# A nanobody against a LytTr domain protein from Paenibacillus sophorae

Target, a LytTr DNA-binding domain-containing protein (possibly a single domain of it): MKSFIVCKWDGEKMSDEAEWISLDEIDYINTESTKKEKSFKVYYTSRGRFRNCTSVDKEYALLEKEEGMVKIDRGILANLNKKPDYDHKYDLLIYESKNQTKRTITVAEKRVQAVKDYLERLFKKKV

Starting nanobody, 116 residues: EVQLVESGGGQVETGGSLRLSCQASGSISRFLFVAWFRQRPGKEREFVATIFIADSFTTYGSSVKGRFTISRDNAKSTVYLQMNSLKPEDTAVYYCYAEGRSSDSWGQGTQVTVSS

Predicted structure:
Amino acid sequence: MKSFIVCKWDGEKMSDEAEWISLDEIDYINTESTKKEKSFKVYYTSRGRFRNCTSVDKEYALLEKEEGMVKIDRGILANLNKKPDYDHKYDLLIYESKNQTKRTITVAEKRVQAVKDYLERLFKKKV
Amino acid sequence: EVQLVESGGGQVETGGSLRLSCQASGSISRFLFVAWFRQRPGKEREFVATIFIADSFTTYGSSVKGRFTISRDNAKSTVYLQMNSLKPEDTAVYYCYAEGRSSDSWGQGTQVTVSS
Repeated sequence: MKSFIVCKWDGEKMSDEAEWISLDEIDYINTESTKKEKSFKVYYTSRGRFRNCTSVDKEYALLEKEEGMVKIDRGILANLNKKPDYDHKYDLLIYESKNQTKRTITVAEKRVQAVKDYLERLFKKKV
Repeated sequence: EVQLVESGGGQVETGGSLRLSCQASGSISRFLFVAWFRQRPGKEREFVATIFIADSFTTYGSSVKGRFTISRDNAKSTVYLQMNSLKPEDTAVYYCYAEGRSSDSWGQGTQVTVSS
């Protein structure tokens, strides 16, 4: 099922929190403008109107509700469900492509415990 | 699917040592971690030790820390649990567990019995 991260829109203000809508909820999409912003999509549904959230923070907050989606630094959300390797000495997450190319991301010091907490939950699921 | 076979269990006196082996049917270099769990008589399964394959980082349950050591040999596709200073309360079935990226595997278990 295809879904979109959106904020409820009343024509003037968007909601403080992001939410999901599915493609099959959408009646039609219109390109609209305001005095301050040109050319954004508005999704028309039976539950009301929605638009793209203009704040990354709102979208990240929604994504963080998903198990294994963990904030590891300012502006960085990691998917730990992909089971990246973790370098405990340097606090790096290591993701690998099929061609064995490695991509590393540093976990900020204040976020290290959140990553360790997720790894510990993997153990607890086995007891 | 990778298969795990534990070995090295048996009977030993209090204060003795045993080394358990967990041999995988394929390479262990791609696992996230390999762990040992145990189930003592009348108790739920509990965590014993883990080794993260990429960096060899290890963790231990509080009741075994300082007495047990987990290690691995990638060339032999084997993870070990060296158990020293064994106590009667270490009597259990010991299980090897591997966390892969797309699947996970359990071994069949090996009995360790520590007599007083």

The site combined a helical face of the target, including Leu119, Leu122, Phe123 and Lys126, with a strand and its flanking loops, from Lys83 to His88. The nanobody met the helix with CDR and framework side chains, and reached the strand and loops mainly through CDR2 and CDR3. Numbering runs sequentially along each chain, without an antibody scheme.

All structures and effects on binding were computed, and none was measured. Each step was made on the best design so far, called the reference, and compared with it.

## The helical face and its margins

In step 1, predicted binding under Leu32Ala was severely impaired. This CDR1 leucine had only grazed the target's Lys83, Pro84, Asp85 and Leu122, yet with alanine the nanobody could not be placed reliably. Such light contacts did not explain the loss, though the leucine may have filled space or supported its own loop.

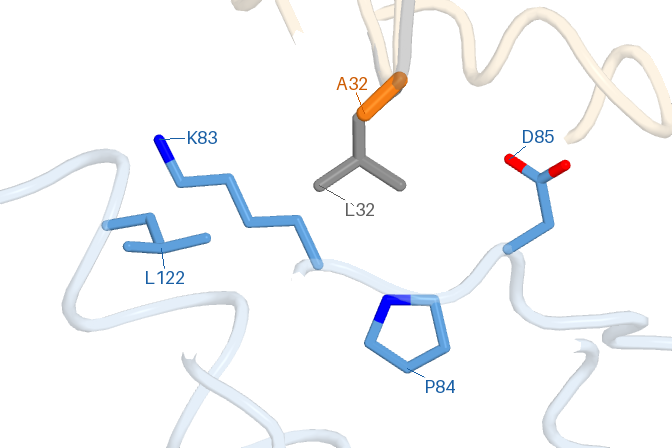
Leu32Ala laid onto the earlier pose near target Lys83, Pro84, Asp85 and Leu122, with the old side chain gray, the new one orange and the target's residues blue. Throughout, dashed lines are the polar contacts of just the one model drawn; some don't hold up in repeat predictions, and the text doesn't count them.

In step 2, Thr59Ile was predicted to benefit binding. The CDR2 threonine had hardly reached the target's Phe123, whereas isoleucine rested against both that ring and Glu120. Isoleucine keeps threonine's branched shape but is larger and nonpolar, which probably suited the aromatic surface. This variant became the reference.

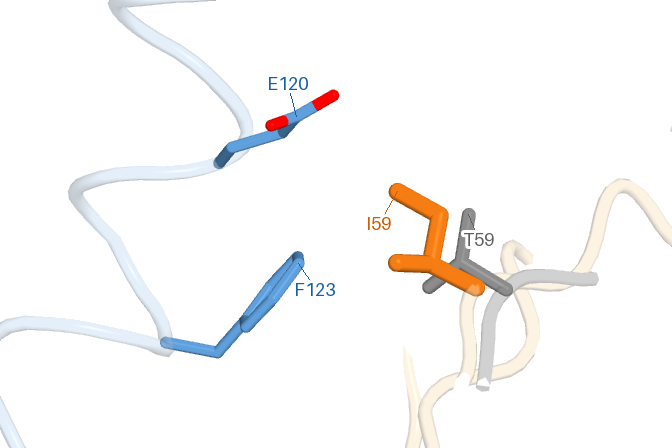
Thr59Ile beside target Glu120 and Phe123.

Step 3 combined Phe33Met, Glu99Tyr and Asp104Asn, and modelled binding suffered heavily. In the reference, Phe33 lay against the target's Leu122 and Phe123, while Glu99 and Asp104 formed salt bridges with its Lys83 and Lys126, respectively. The variant had no dependable pose. Removing acids that faced lysines was a plausible cause, but the substitutions could not be judged separately.

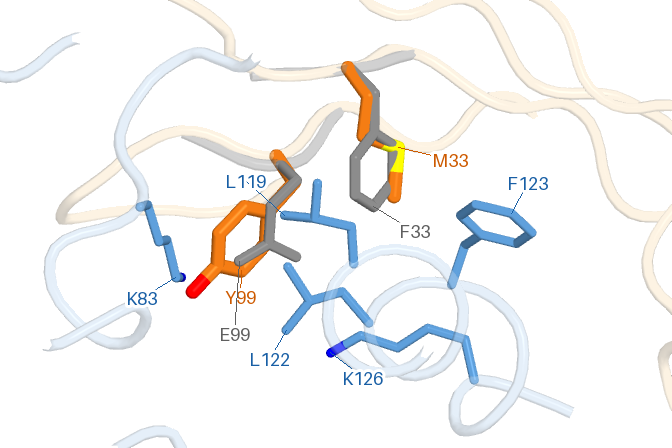
Glu99Tyr and Phe33Met laid onto the earlier pose, with target Lys83, Leu119, Leu122, Phe123 and Lys126.

## The His88 loop and the helix around Lys126

Under Asp55Glu, in step 4, computed binding was greatly weakened. The CDR2 aspartate had nestled against the target's His88 and hydrogen-bonded to both its side chain and its backbone, despite the like charge of target Asp87 nearby. Glutamate kept the charge and added a methylene, but left the binding mode uncertain. This suggested that the carboxylate's exact reach mattered.

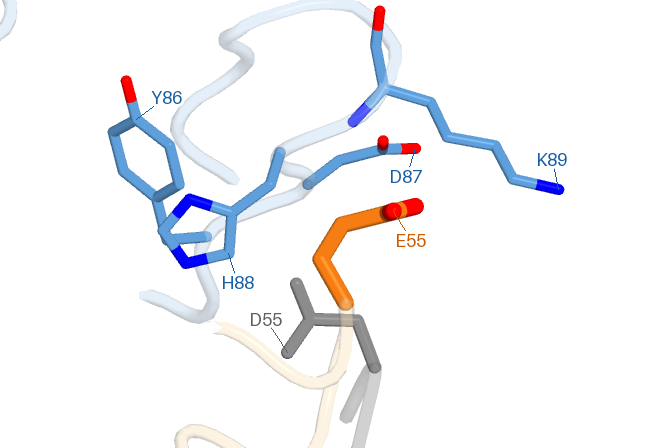
Asp55Glu with target Tyr86, Asp87, His88 and Lys89.

Applied together in step 5, Thr50His, Tyr97Glu and Gly100Tyr were predicted to be highly detrimental. Thr50 had touched the target's Phe123, Tyr97 had lain along its Lys126 and hydrogen-bonded to it, and Gly100 had just brushed its Lys83. No convincing complex emerged. Crowding at 50 or 100, or loss of the ring at 97, could each have outweighed any attraction between the new glutamate and the lysine.

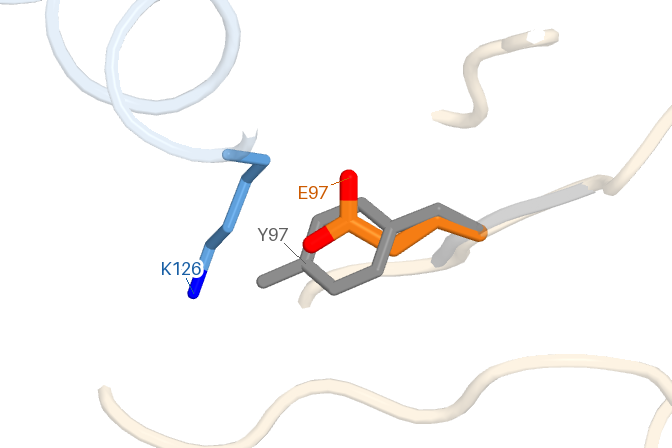
Tyr97Glu laid onto the earlier pose beside target Lys126.

With Leu32Gln, Thr50Ser and Phe57Leu in step 6, predicted binding fell sharply. Leu32 had skimmed the target between strand and helix, Thr50 had met Phe123, and Phe57 had leaned on His88. Each replacement was more polar or smaller, so nonpolar contact may have thinned in several places. With no reliable pose, the cause remained open.

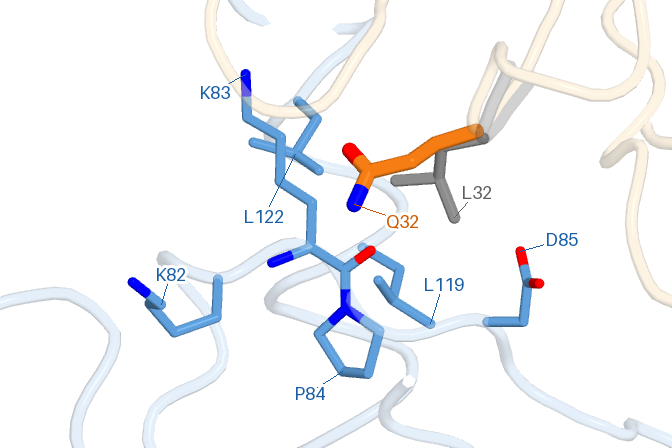
Leu32Gln laid onto the earlier pose, with target Lys82, Lys83, Pro84, Asp85, Leu119 and Leu122.

In step 7, modelled binding under Asp55Gly, Ile59Asn and Tyr97Leu was badly impaired. The set removed the side chains that hydrogen-bonded to the target's His88 and Lys126, and put a polar amide where isoleucine had covered Glu120 and Phe123. The variant found no clear position on the target, and any of these changes might have contributed.

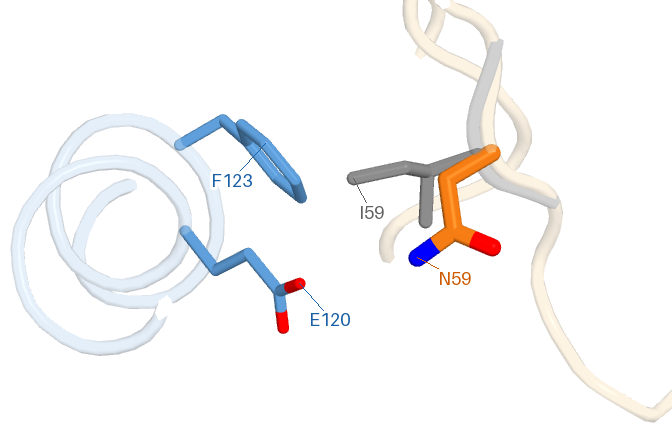
Ile59Asn laid onto the earlier pose beside target Glu120 and Phe123.

## The Asp85 strand and its flanking loops

In step 8, Ala54Phe was computed to be beneficial for binding. The CDR2 alanine had touched only the target's Asp85, and phenylalanine kept that contact while extending to Asp87 and Ile94. The ring probably gained by covering strand surface that a methyl group could not reach, including the hydrophobic isoleucine. The substitution was carried forward.

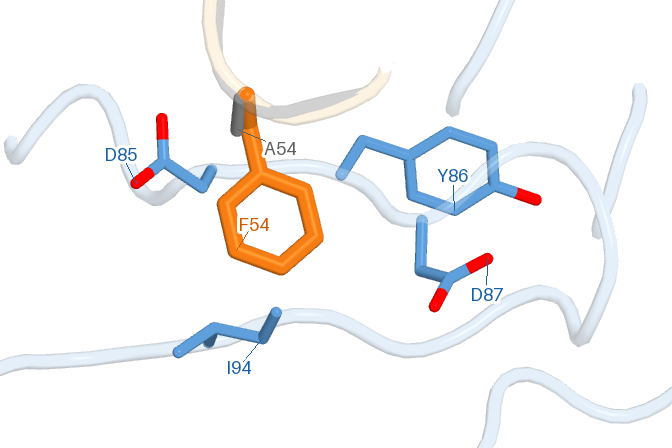
Ala54Phe over target Asp85, Tyr86, Asp87 and Ile94.

With Arg101Lys in step 9, predicted binding was essentially unaffected. Like the CDR3 arginine, lysine formed a salt bridge with the target's Asp85 and a hydrogen bond to the backbone of its Lys83, and it also lay against Lys83. Either positive side chain apparently served, and the reference kept arginine.

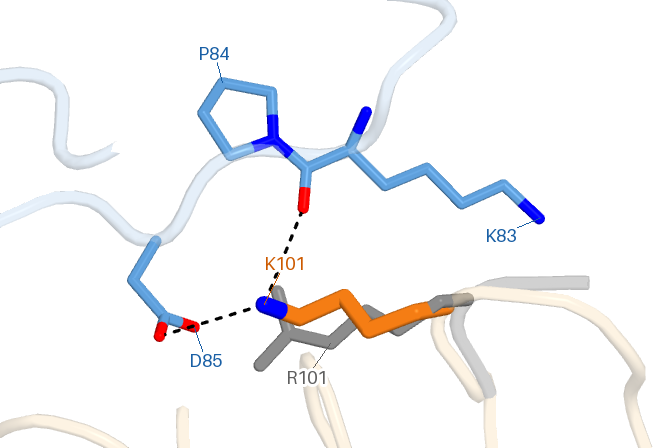
Arg101Lys with target Lys83, Pro84 and Asp85.

Under Phe57Tyr, in step 10, modelled binding was preserved. Both rings rested on the target's His88, and the added hydroxyl found no hydrogen-bonding partner on the target. The reference did not change.

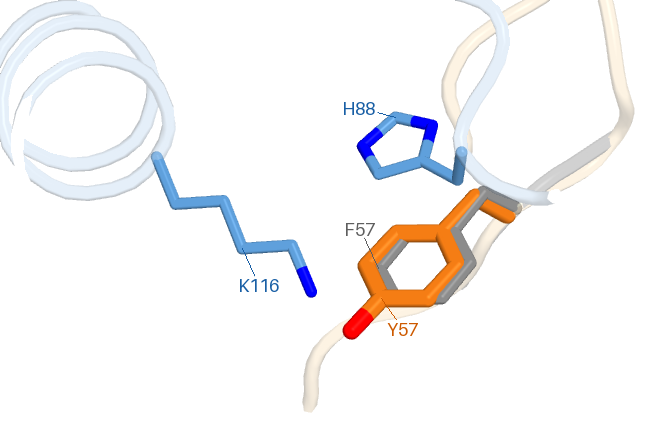
Phe57Tyr near target His88 and Lys116.

Step 11 applied Phe57Tyr, Glu99Asp and Arg101Lys together, and the set was predicted to help binding. Tyr57 stayed against the target's His88. Asp99 retained the salt bridge to its Lys83 and added close contact with that residue. Lys101 paired with Asp85 and touched Lys83, though without the arginine's backbone hydrogen bond.

Since the substitutions at 57 and 101 had each been neutral, the shorter acid may have tightened the fit. Glu99Asp was never tested alone, however, so the gain belonged to the combination. All three entered the reference.

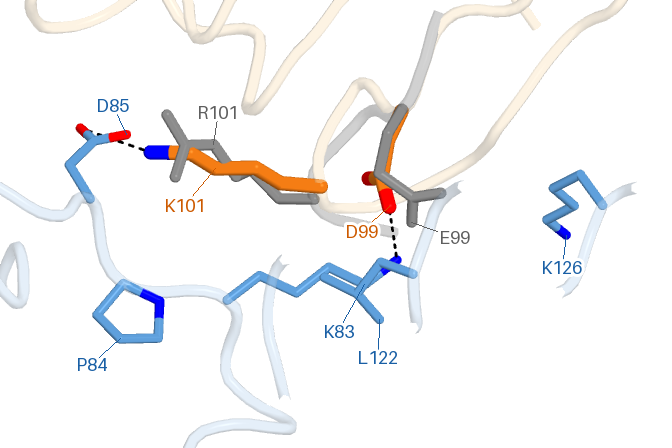
Glu99Asp and Arg101Lys with target Lys83, Pro84, Asp85, Leu122 and Lys126.

## CDR1 and the CDR2 loop

With Leu32Tyr in step 12, computed binding suffered greatly. Leucine had by now settled against the target's Lys83, and tyrosine met Pro84 and Leu119 instead. Elsewhere, the nanobody's Phe37 lost contact with target Phe123, its Arg45 lost a hydrogen bond to the Lys126 backbone, and its Asp99 no longer pressed against Lys83. The larger ring may have shifted the whole interface. Taken with the alanine result, this pointed to a narrow size preference at 32.

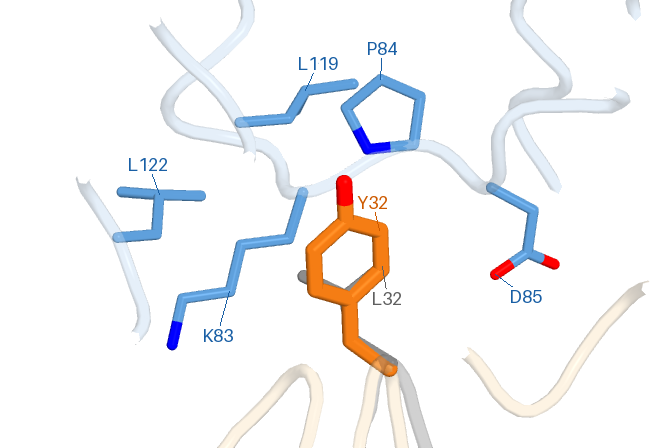
Leu32Tyr among target Lys83, Pro84, Asp85, Leu119 and Leu122.

In step 13, predicted binding under Arg30Tyr was largely preserved. The CDR1 arginine had formed a salt bridge with the target's Glu96, whereas tyrosine made no consistent contact. That ion pair apparently contributed little, as is common when water can reach both charges. The reference retained Arg30.

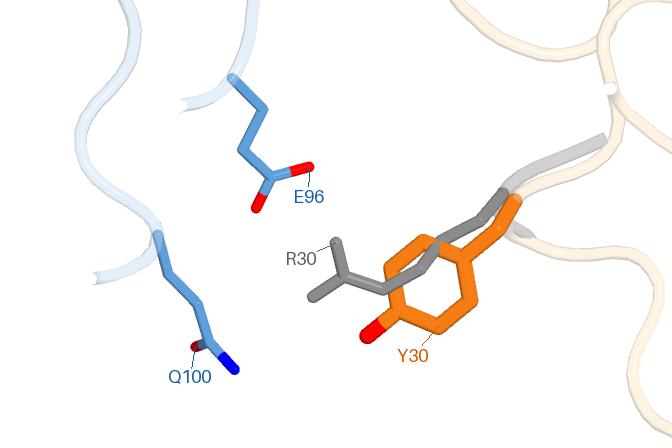
Arg30Tyr near target Glu96 and Gln100.

In step 14, Asp55Tyr was predicted to be very damaging to binding. It replaced the short carboxylate that hydrogen-bonded to the target's His88 with a bulky ring, and no trustworthy pose resulted. Any relief from repulsion by target Asp87 was evidently insufficient. As with glutamate, the longer side chain probably could not reproduce aspartate's geometry.

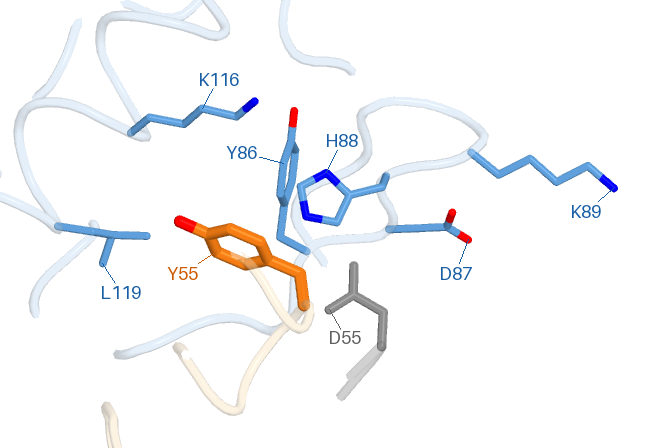
Asp55Tyr with target Tyr86, Asp87, His88, Lys89, Lys116 and Leu119.

With Tyr57Trp in step 15, modelled binding was about the same. Tryptophan kept tyrosine's contact with the target's His88 and spread to Tyr86, Lys116 and Leu119, but the nanobody's Phe52 lost its own contact with His88. The gain and loss may have cancelled, and Tyr57 stayed.

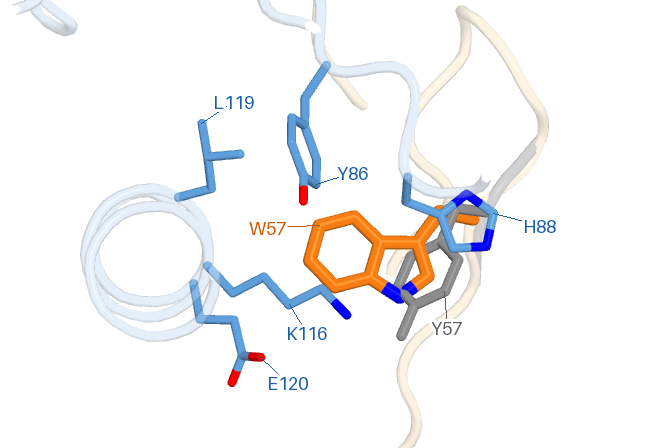
Tyr57Trp with target Tyr86, His88, Lys116, Leu119 and Glu120.

Under Phe33Met, in step 16, computed binding held roughly level. Methionine covered the target's Leu122 and Phe123 as phenylalanine had, although the nanobody's Tyr97 lost its hydrogen bond to Lys126. A flexible nonpolar chain thus seemed adequate here. This cast more suspicion on the removed acids in step 3, though the reference had since changed. Phe33 was retained.

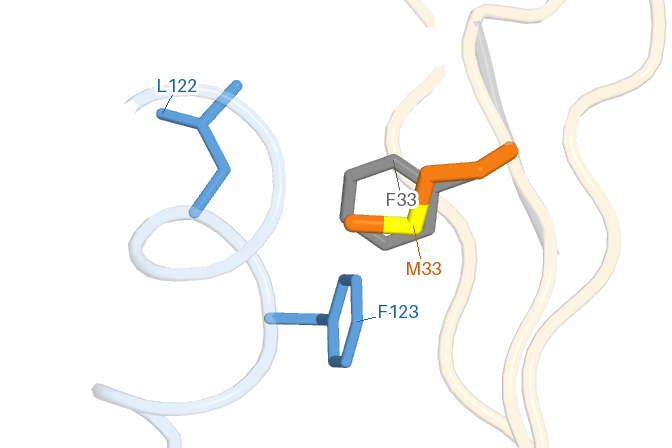
Phe33Met against target Leu122 and Phe123.

Applied together in step 17, Phe33Ile, Phe54Gly and Tyr57Leu were predicted to harm binding severely. They removed the rings facing the target's Leu122 and Phe123, its strand surface at Asp85, Asp87 and Ile94, and its His88, respectively. The variant could not be positioned with confidence. The combined loss of surface was a likely cause, with no single substitution isolated.

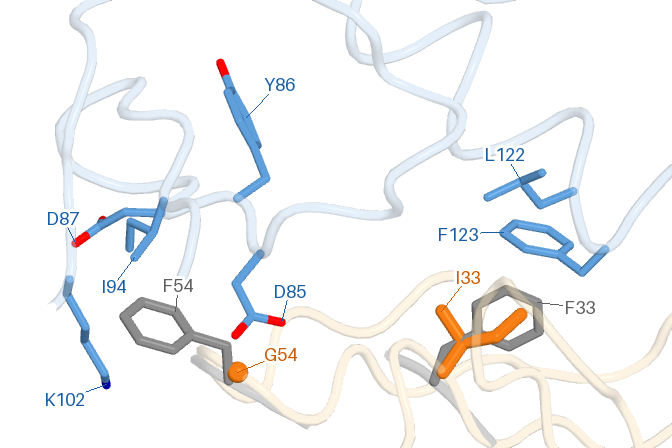
Phe54Gly and Phe33Ile laid onto the earlier pose, with target Asp85, Tyr86, Asp87, Ile94, Lys102, Leu122 and Phe123.

With Phe31Val, Asp55Leu and Tyr57Arg in step 18, predicted binding dropped steeply. Phe31 had made only glancing contact with the target's Asp85, while Asp55 and Tyr57 had both engaged His88. No well-defined complex remained. Leucine's side chain cannot make aspartate's hydrogen bonds, which fitted the other results at 55, but the accompanying substitutions could also have contributed.

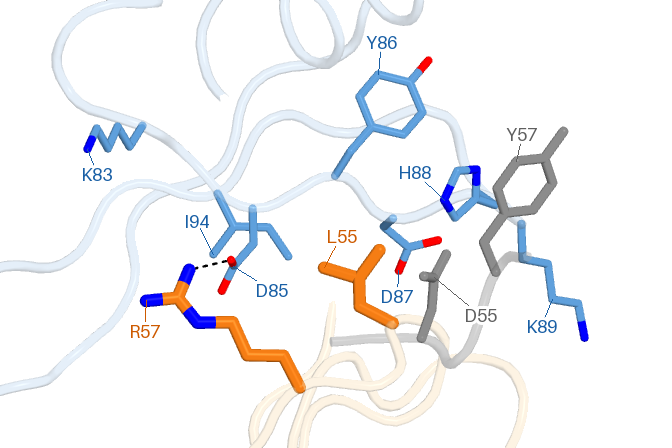
Asp55Leu and Tyr57Arg with target Lys83, Asp85, Tyr86, Asp87, His88, Lys89 and Ile94.

## The resulting interface

The best design was the reference from step 11, carrying Ala54Phe, Phe57Tyr, Thr59Ile, Glu99Asp and Arg101Lys. It was predicted to bind far better than the starting nanobody, with moderate confidence in the modelled interface.

Its sequence: EVQLVESGGGQVETGGSLRLSCQASGSISRFLFVAWFRQRPGKEREFVATIFIFDSYTIYGSSVKGRFTISRDNAKSTVYLQMNSLKPEDTAVYYCYADGKSSDSWGQGTQVTVSS

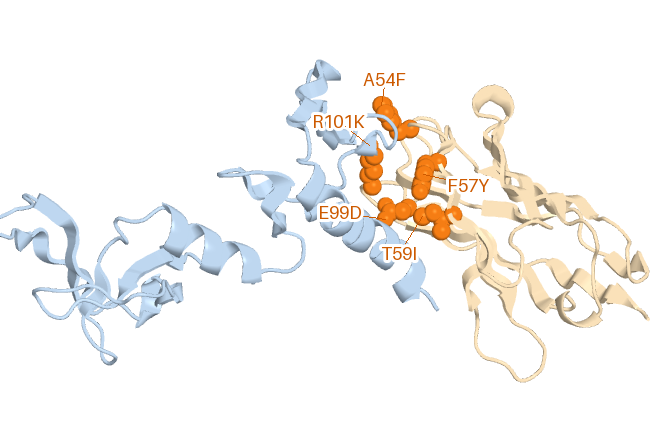
The whole final complex, with the target pale blue, the nanobody pale orange and the side chains that differ from the start as orange spheres.

## What this target wants from a binder

The predictions favored broad, mostly nonpolar coverage of the target's helix. Its Phe123 was surrounded by the nanobody's Phe33, Phe37, Phe47, Thr50, Phe52 and Ile59, and methionine was tolerated at 33. The clearest gains came from larger hydrophobic side chains at existing light contacts: isoleucine at 59 against the helix, and phenylalanine at 54 over the strand.

At the target's His88, the predictions favored aspartate at 55 and an aromatic residue at 57, where phenylalanine, tyrosine and tryptophan all served. The best design also matched the target's charges, with Asp99 facing Lys83, Asp104 facing Lys126 alongside Tyr97 and Trp106, and a base at 101 facing Asp85. The salt bridge from Arg30 to target Glu96 appeared dispensable.

The predictions argued most strongly against replacing the nanobody's Asp55, even with glutamate, and against shrinking or enlarging its Leu32. Combinations that removed the CDR3 acids, Tyr97 or several interface rings also fared poorly, although the individual roles of those residues remained uncertain.